Replacing residues in an antibody Fv against ESAT-6

The target is the type VII secretion system (Wss) protein ESAT-6 from Chloroflexota, or possibly one domain of it: MATTDEKFRALLQDLQELSNYLHGRGDKTRALSQQFAANAQRDASNREFDLNQSRMLDYQHHIWHEIGNKVDQLIKLYEKNN

The starting Fv has these heavy and light variable domains: VH: QVQLVQSGAEVKKPGSSVKVSCKASGGSISKHLVSWVRQAPGQGLEWMGWILGDLDKTNYAQKFQGRVIITADESSNTAYMELNSLKSEDTAVYYCAKSSDSLLSLDPLHYELIFDIWGQGTMVTVSS VL: DIVLTQTPLSLPVSLGDQASISCRSSQSLVDSNGNTYLHWYLQKPGQSPKLLIYKVSNRASGVPDRFSGSGSGTDFTLKISRVEAEDLGVYFCSQSYLITSLTFGAGTKLELK

Structure prediction before any mutation:
């Protein structure tokens, strides 16, 4: 049976893993946005579609990092108060 | 090393649908770009689309837009390709293939769509 | 779409021969960083395709050095210095320069005379 302190440390580790996942997903999303932007230069017949994909993915990557930043703030808050 | 194992052969009637599975072992299917490619009897290779499961991002060849649905399920480590409104021209072997991290390991991340691991293929026969 | 034209479509050989397969692209496959997205796959009889060469000249893991790729821009060549029995099959070139429209050549069948 885990103590209260052990359960709390496990929660902080789970939050750190969630943060890593969110920022990692943000990084991958940005990389794909950049490749759609490159594809827009390579294929004039599909340029508008590729630019729209790039812009949407660019917006999405910011969202992933913003959520990750919030999780990071919570981790710092609870580590400091303990 | 990642391996891809596909579901068994299927015989379908025109107008029906087929859903082929592609299960990964030795690695996570969602962390790689996975393509579906088909080969009609005696013919060459035809790219159908790709999925990147971690991003819930799909892209389909224009020929198949509206008829194909590619999905990935992280919990079962399986990708799926569903082809609707089947015609006799859809008779083919269907392959899944994934990109290699060893060929694409760049910092920052870079997707080059080079496929080093292929499933064994799934024969789909469409006949009346 | 980018059209890849392979020649010849059939290449009869004797074991030990040198073989050469051509792939021509309808447009340049070179990006602004100098990378060229032309790849070669081998499909042996009754098997799935296997990656042979990526980005023009890079051999995939486990591919013997008798296989070499070359070319630039729109014209590419795969060479086999000494054909062995396990090299028989259909060779496909492929481009991933357009990430929304991947295409393959029609294939070159390497077969015994």
């Amino acid at each position: 049976m885990a103590t209260t302190d052990e359960k709390f440390r496990a929660l902080l580790q789970d939050l750190q893993e969630l943060s890593n996942y969110l920022h990692g997903r943000g990084d991958k999303t940005r990389a794909l946005s950049q490749q759609f932007a490159a594809n827009a230069q390579r294929d004039a017949s599909n340029r508008e579609f590729d630019l729209n994909q790039s812009r949407m993915l660019d917006y999405q990557h910011h969202i992933w990092h913003e959520i990750g930043n919030k999780v990071d703030q919570l981790i710092k808050l609870y580590e400091k108060n303990n | 090393q990642v391996q891809l194992v596909q579901s068994g052969a299927e015989v379908k009637k025109p107008g029906s649908s087929v859903k082929v599975s592609c299960k990964a072992s030795g690695g996570s299917i969602s962390k790689h770009l996975v393509s579906w490619v088909r080969q009609a009897p005696g013919q060459g290779l035809e790219w159908m689309g790709w999925i990147l499961g971690d991003l819930d991002k799909t892209n389909y060849a224009q020929k198949f837009q509206g008829r194909v649905i590619i999905t990935a399920d992280e919990s079962s480590n399986t990708a799926y390709m569903e082809l609707n409104s089947l015609k006799s021209e859809d008779t083919a072997v269907y392959y899944c293939a994934k990109s290699s991290d060893s060929l694409l390991s760049l910092d920052p991340l870079h997707y080059e769509l080079i496929f080093d691991i292929w499933g064994q293929g799934t024969m789909v026969t469409v006949s009346s | 779409d980018i059209v890849l034209t392979q020649t010849p479509l059939s290449l009869p050989v004797s074991l030990g021969d040198q073989a050469s397969i051509s792939c021509r692209s309808s447009q340049s496959l070179v990006d602004s960083n100098g990378n060229t997205y032309l790849h070669w796959y081998l499909q042996k009889p009754g098997q799935s395709p296997k990656l042979l060469i990526y980005k023009v000249s890079n051999r995939a893991s486990g591919v013997p050095d008798r296989f070499s790729g070359s070319g630039s821009g729109t014209d590419f060549t795969l060479k086999i210095s000494r054909v062995e029995a396990e090299d028989l099959g259909v060779y496909f070139c492929s481009q991933s320069y357009l990430i929304t429209s991947l295409t393959f050549g029609a294939g070159t069948k390497l077969e015994l005379k």

The site is mostly helical. The heavy chain meets Arg25, Lys28 and a nonpolar patch at Leu32 and Phe36, while the light chain reaches from Gln35 through Asn39 to Arg42. Binder residues carry the prefix H: (heavy) or L: (light), target residues have no prefix, and numbering runs sequentially along each chain. Every structure and every effect on binding here is computed by a predictive model, and none is measured. Each candidate is built on, and compared with, the best design so far, called the reference.

1. Q: What follows from changing H:lysine 57 to arginine, in CDR-H2? A: The candidate comes out far behind in the prediction. H:Lys57 lies against Leu32 and Phe36 and hydrogen-bonds to Gln53, but with arginine the model finds no reliable pose. The charge is the same, so the broader guanidinium tip may be a poor fit beside this nonpolar patch.

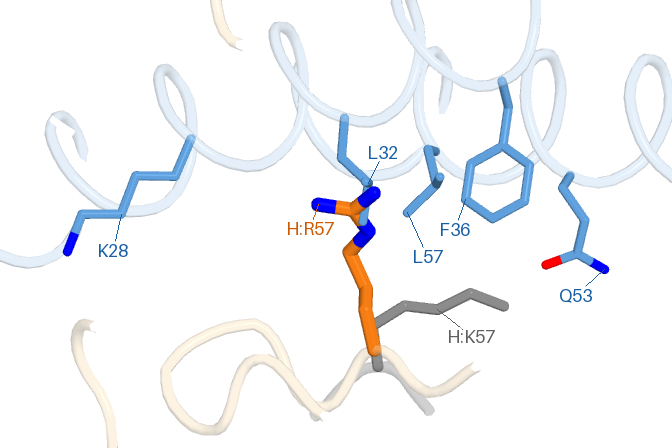
H:lysine 57 to arginine is overlaid on the earlier pose near Leu32, Phe36 and Gln53, with the old side chain gray, the new one orange and target residues blue. In every panel, a dashed line is a polar contact in that particular model; only those that persist from model to model count as bonds in the text.

2. Q: How does H:asparagine 59 to tyrosine, also in CDR-H2, compare? A: It comes out behind in the prediction. H:Asn59 only grazes Phe36 and Phe49. An aromatic ring could in principle suit those neighbours, but the candidate's placement is too uncertain to show why it loses. The starting design remains the reference.

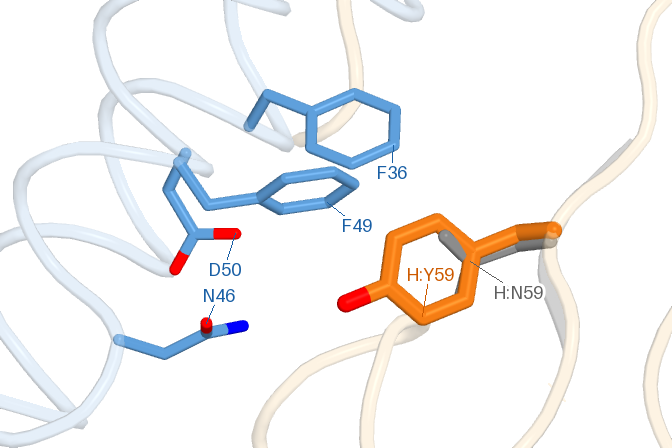
H:asparagine 59 to tyrosine is overlaid on the earlier pose beside Phe36, Asn46 and Phe49.

3. Q: What is the effect of H:aspartate 56 to glycine, in the same loop? A: The prediction puts the two designs about level. H:Asp56 brushes Arg25, whereas glycine keeps no steady contact and the pose shifts. The acid seems to contribute little in this design, and the replacement is not kept.

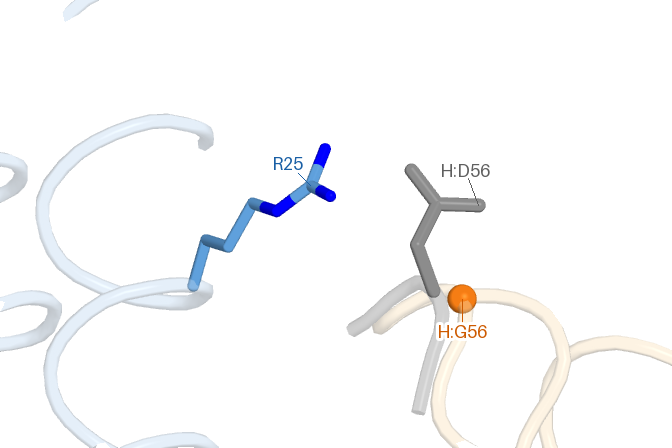
H:aspartate 56 to glycine is shown with Arg25.

4. Q: Where does H:tyrosine 111 to histidine, in CDR-H3, leave the design? A: Behind the reference in the prediction. H:Tyr111 rests on Leu32 and Gln35 and makes a backbone hydrogen bond to Gln35. The histidine candidate has no dependable pose, though a smaller, more polar ring would plausibly cover Leu32 less well.

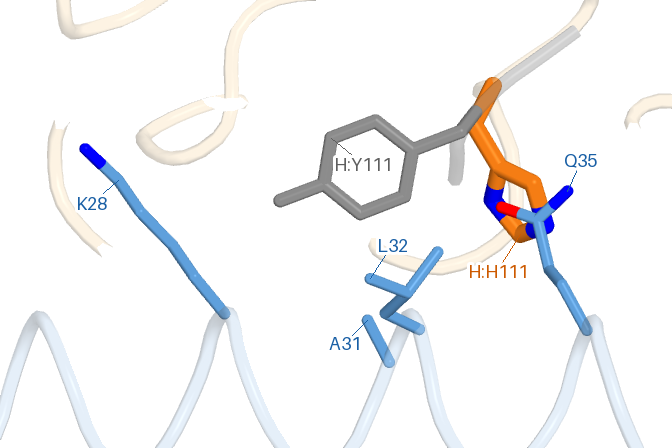
H:tyrosine 111 to histidine is overlaid on the earlier pose near Ala31, Leu32 and Gln35.

5. Q: What about L:tyrosine 97 to asparagine, in CDR-L3? A: This one falls far behind in the prediction. L:Tyr97 packs against Arg42 and hydrogen-bonds to it through the backbone, and with asparagine the model cannot place the Fv with confidence. Asparagine has the same backbone groups, so the likelier loss is the bulk that supports the long arginine side chain.

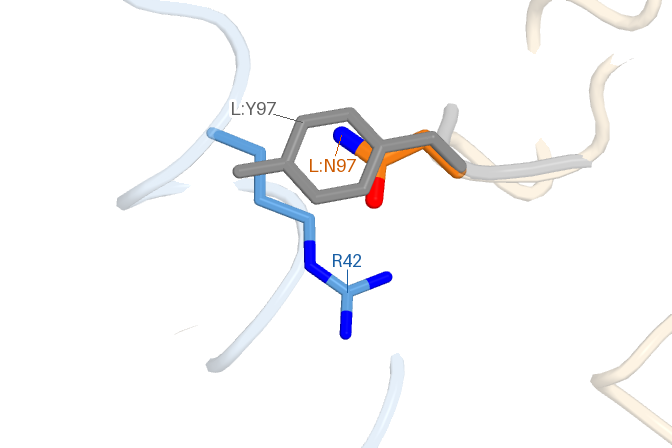
L:tyrosine 97 to asparagine is overlaid on the earlier pose beside Arg42.

6. Q: How do H:lysine 31 to serine, H:asparagine 59 to tyrosine and H:histidine 110 to lysine fare together? A: They come out ahead in the prediction and all enter the new reference. In CDR-H1, H:Lys31 sits near the like charge of Lys28, while serine makes no steady contact. The pose shifts, and H:Tyr59 packs against Phe36 and Phe49 and hydrogen-bonds to Asn46. H:110, in CDR-H3, just skims Gln35 with either side chain. Since the tyrosine loses on its own, its value appears to depend on context. Relief of charge repulsion may let the ring settle, but no single replacement can be credited.

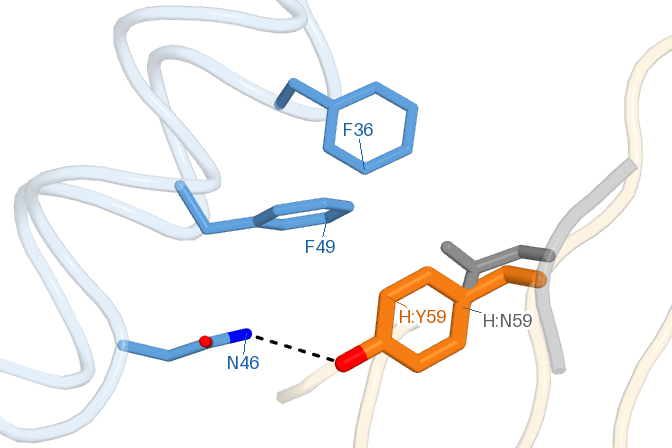
H:asparagine 59 to tyrosine is shown with Phe36, Asn46 and Phe49.

7. Q: What happens with H:lysine 57 to tyrosine? A: The prediction places it ahead, and it becomes the reference. Lysine here touches Leu32 and hydrogen-bonds to Gln53. Tyrosine does both and also packs against Phe36 and the target's Leu57. A flat nonpolar ring with a polar tip seems to match a greasy patch with a glutamine at its edge.

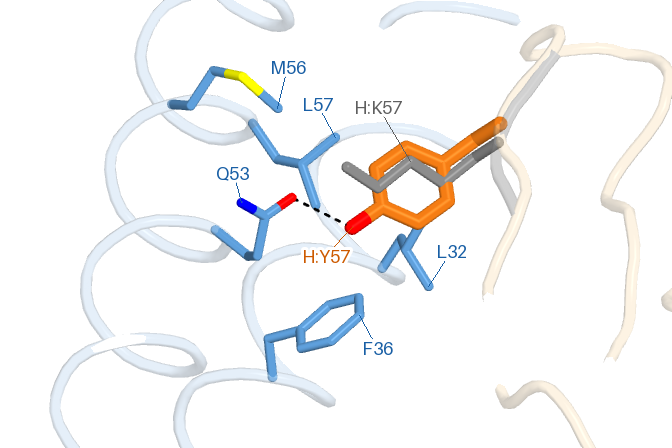
H:lysine 57 to tyrosine is shown among Leu32, Phe36, Gln53 and Leu57.

8. Q: What comes of L:leucine 102 to glutamine, in CDR-L3? A: The predicted standing is essentially unchanged. Neither side chain holds a contact with the target, which may be why the added polarity matters so little. Leucine stays.

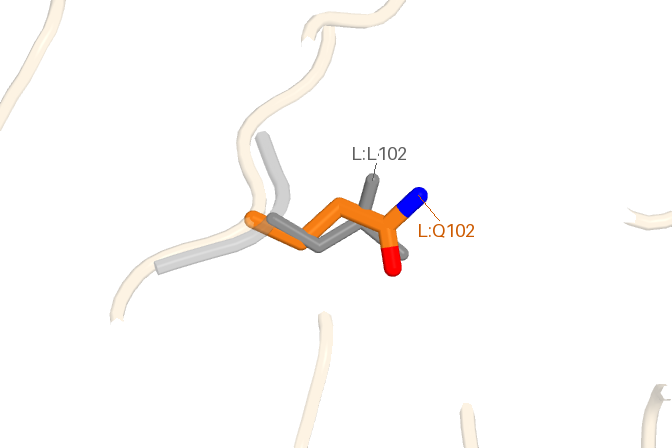
L:leucine 102 to glutamine is shown, with no target residue near enough to draw.

9. Q: How does H:leucine 33 to proline, in CDR-H1, turn out? A: It comes out ahead in the prediction and is carried forward. Neither residue steadily touches the target, so direct contacts do not explain the gain. Elsewhere, L:Gln27 acquires a hydrogen bond to the backbone of Arg42. Proline restricts backbone motion and might steady the binding loops, but that is conjecture.

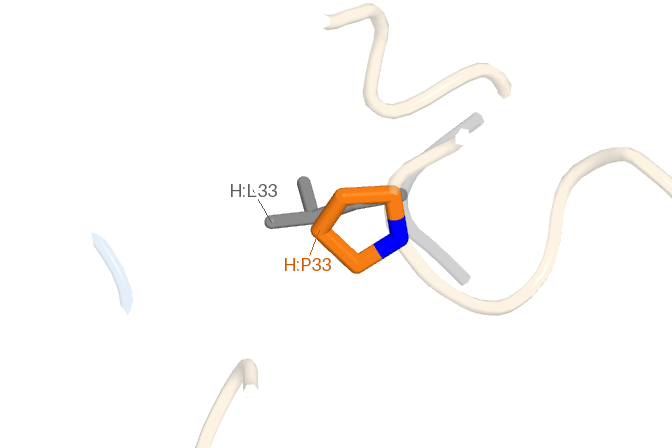
H:leucine 33 to proline is shown, with no target residue within drawing range.

10. Q: What does H:leucine 109 to isoleucine do in CDR-H3? A: It draws level with the reference in the prediction and is not adopted. Leucine lies against Asp27 and Lys28, and isoleucine adds Ala31. The two isomers apparently cover this surface about equally well, so an extra contact need not mean a better design.

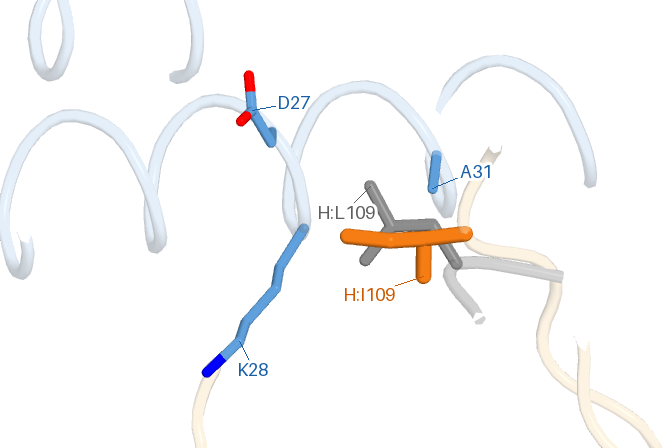
H:leucine 109 to isoleucine is shown beside Asp27, Lys28 and Ala31.

11. Q: What is the result of H:aspartate 54 to glutamine, in CDR-H2? A: The candidate comes out behind in the prediction. H:Asp54 forms a salt bridge with Lys28, whereas neutral glutamine merely leans on that lysine. The lost charge pairing is the probable cost, and aspartate is retained.

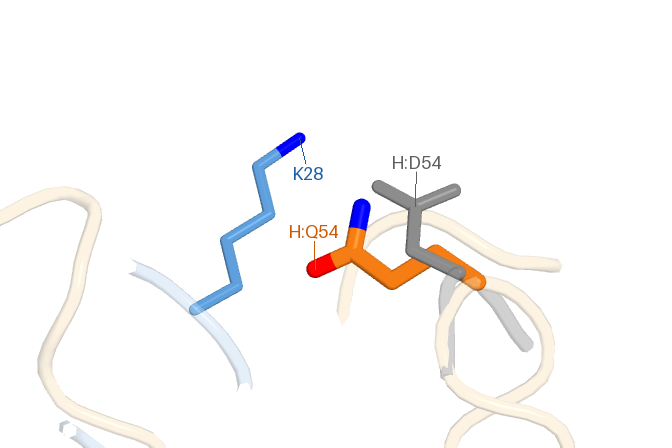
H:aspartate 54 to glutamine is shown with Lys28.

12. Q: How does H:tyrosine 57 to tryptophan compare? A: In the prediction it trails by a wide margin. Tryptophan packs against Phe36 and Gln53 but gives up tyrosine's contacts with Leu32 and Leu57 and its hydrogen bond to Gln53. The bond from L:Gln27 to Arg42 also disappears. The double ring seems too large to sit where tyrosine does, and it lacks the hydroxyl.

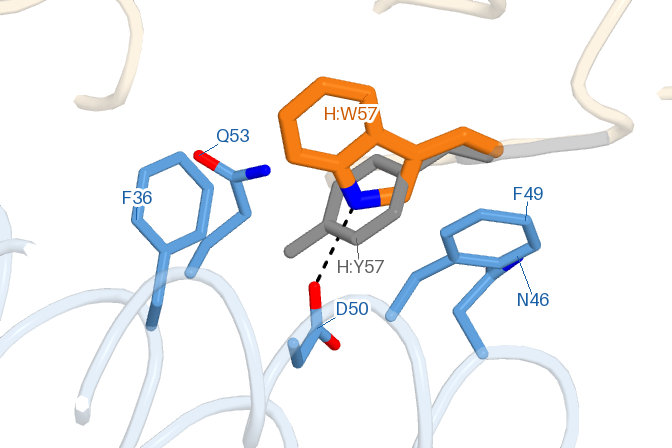
H:tyrosine 57 to tryptophan is shown near Phe36, Phe49 and Gln53, with the old binder overlaid on the new pose.

13. Q: What follows from combining H:tyrosine 59 to leucine, H:leucine 109 to tyrosine and L:aspartate 31 to tyrosine? A: The combination lands far behind in the prediction. H:Tyr59 touches only Phe49 in the current reference, and leucine adds Phe36, but H:Trp50 loses its own contact with Phe36. H:Tyr109 keeps Lys28 and lets go of Asp27. In CDR-L1, L:Tyr31 trades the aspartate's salt bridge with Arg42 for packing on Ala38 and a hydrogen bond to the Gln35 backbone. The missing salt bridge is a reasonable suspect, though the effects cannot be separated.

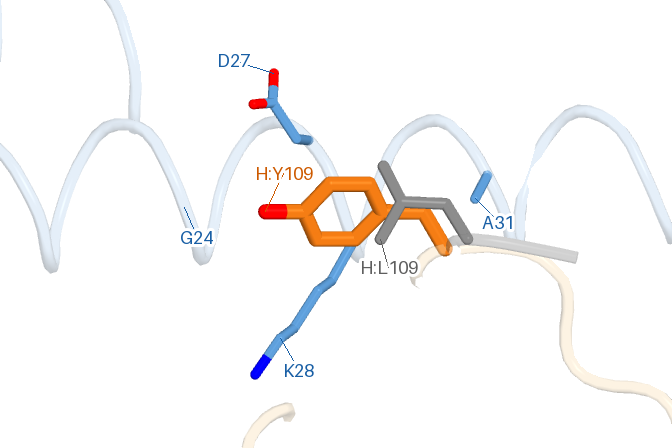
H:leucine 109 to tyrosine is shown near Asp27, Lys28 and Ala31.

14. Q: Where do H:tyrosine 59 to phenylalanine, H:leucine 109 to tyrosine and L:tyrosine 97 to leucine leave the design? A: They come out behind in the prediction. H:Phe59 adds Phe36 to Phe49, H:Tyr109 adds Ala31 to Asp27 and Lys28, and L:Leu97 preserves both the packing and the backbone bond at Arg42. H:Trp50 gains Leu32, but H:Tyr111 loses Ala31 and L:Gln27 loses its bond to Arg42. The new packing may come at the expense of existing contacts, although no one replacement is clearly responsible.

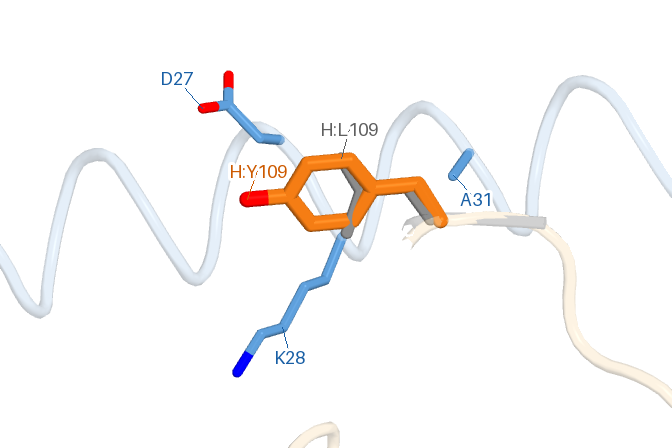
H:leucine 109 to tyrosine is shown with Asp27, Lys28 and Ala31.

15. Q: What is the joint effect of H:tyrosine 57 to threonine, H:tyrosine 59 to histidine and L:aspartate 31 to leucine? A: The prediction leaves this candidate far behind. Short H:Thr57 keeps Leu32 but no longer reaches Phe36, Gln53 or Leu57. H:His59 still meets Phe49, and L:Leu31 rests on Arg42 without a salt bridge. H:Asp54 gains a backbone hydrogen bond to Arg25, while H:Tyr111 loses Ala31. Reduced cover of the nonpolar patch and the lost charge pair could both contribute.

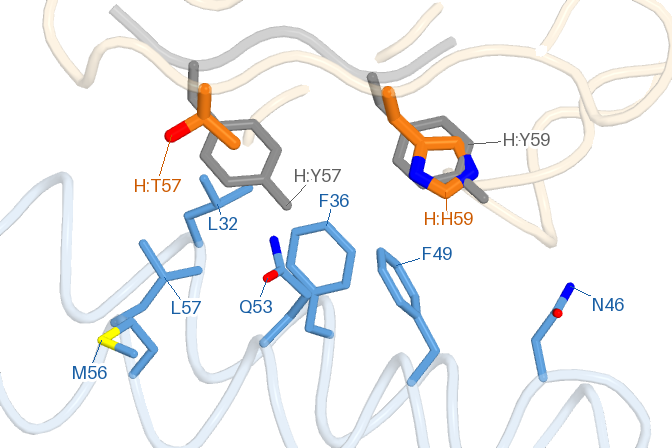
H:tyrosine 57 to threonine and H:tyrosine 59 to histidine are shown with Leu32, Phe36, Phe49, Gln53 and Leu57.

The best design overall is candidate 9, which comes out far ahead of the start in the prediction and has a confidently modelled interface. It carries H:Ser31, H:Pro33, H:Tyr57, H:Tyr59 and H:Lys110, with the light chain unchanged.

Its sequences are: VH: QVQLVQSGAEVKKPGSSVKVSCKASGGSISSHPVSWVRQAPGQGLEWMGWILGDLDYTYYAQKFQGRVIITADESSNTAYMELNSLKSEDTAVYYCAKSSDSLLSLDPLKYELIFDIWGQGTMVTVSS VL: DIVLTQTPLSLPVSLGDQASISCRSSQSLVDSNGNTYLHWYLQKPGQSPKLLIYKVSNRASGVPDRFSGSGSGTDFTLKISRVEAEDLGVYFCSQSYLITSLTFGAGTKLELK

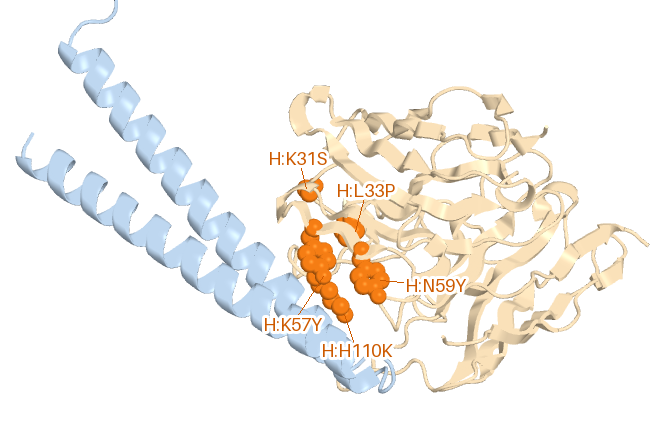
The final complex is shown with the target pale blue, the binder pale orange and the side chains that differ from the start as orange spheres.

Against this target, the predictions favor nonpolar cover for the helical face around Leu32 and Phe36. Tyrosine is the best residue tried at H:57, where it spans that patch and hydrogen-bonds to Gln53, and it is preferred to histidine at H:111. H:Trp50, H:Leu55, L:Ile99 and L:Thr100 add packing, and the last two hydrogen-bond to Asn39, though none of these is varied. H:Tyr59 meets Phe49, but is favored only in company with H:Ser31 and H:Lys110. Proline is preferred at H:33 without touching the target.

For the basic residues flanking the patch, the predictions favor acidic partners: H:Asp54 for Lys28 and, less certainly, L:Asp31 for Arg42, with the bulk of L:Tyr97 alongside. H:Asp56 pairs with Arg25 in the final model, although its removal makes little difference in the starting design. H:109 accepts leucine or isoleucine. The predictions count against arginine or tryptophan at H:57, asparagine at L:97, glutamine at H:54 and, more tentatively, a positive charge next to Lys28 or extra packing that displaces a salt bridge.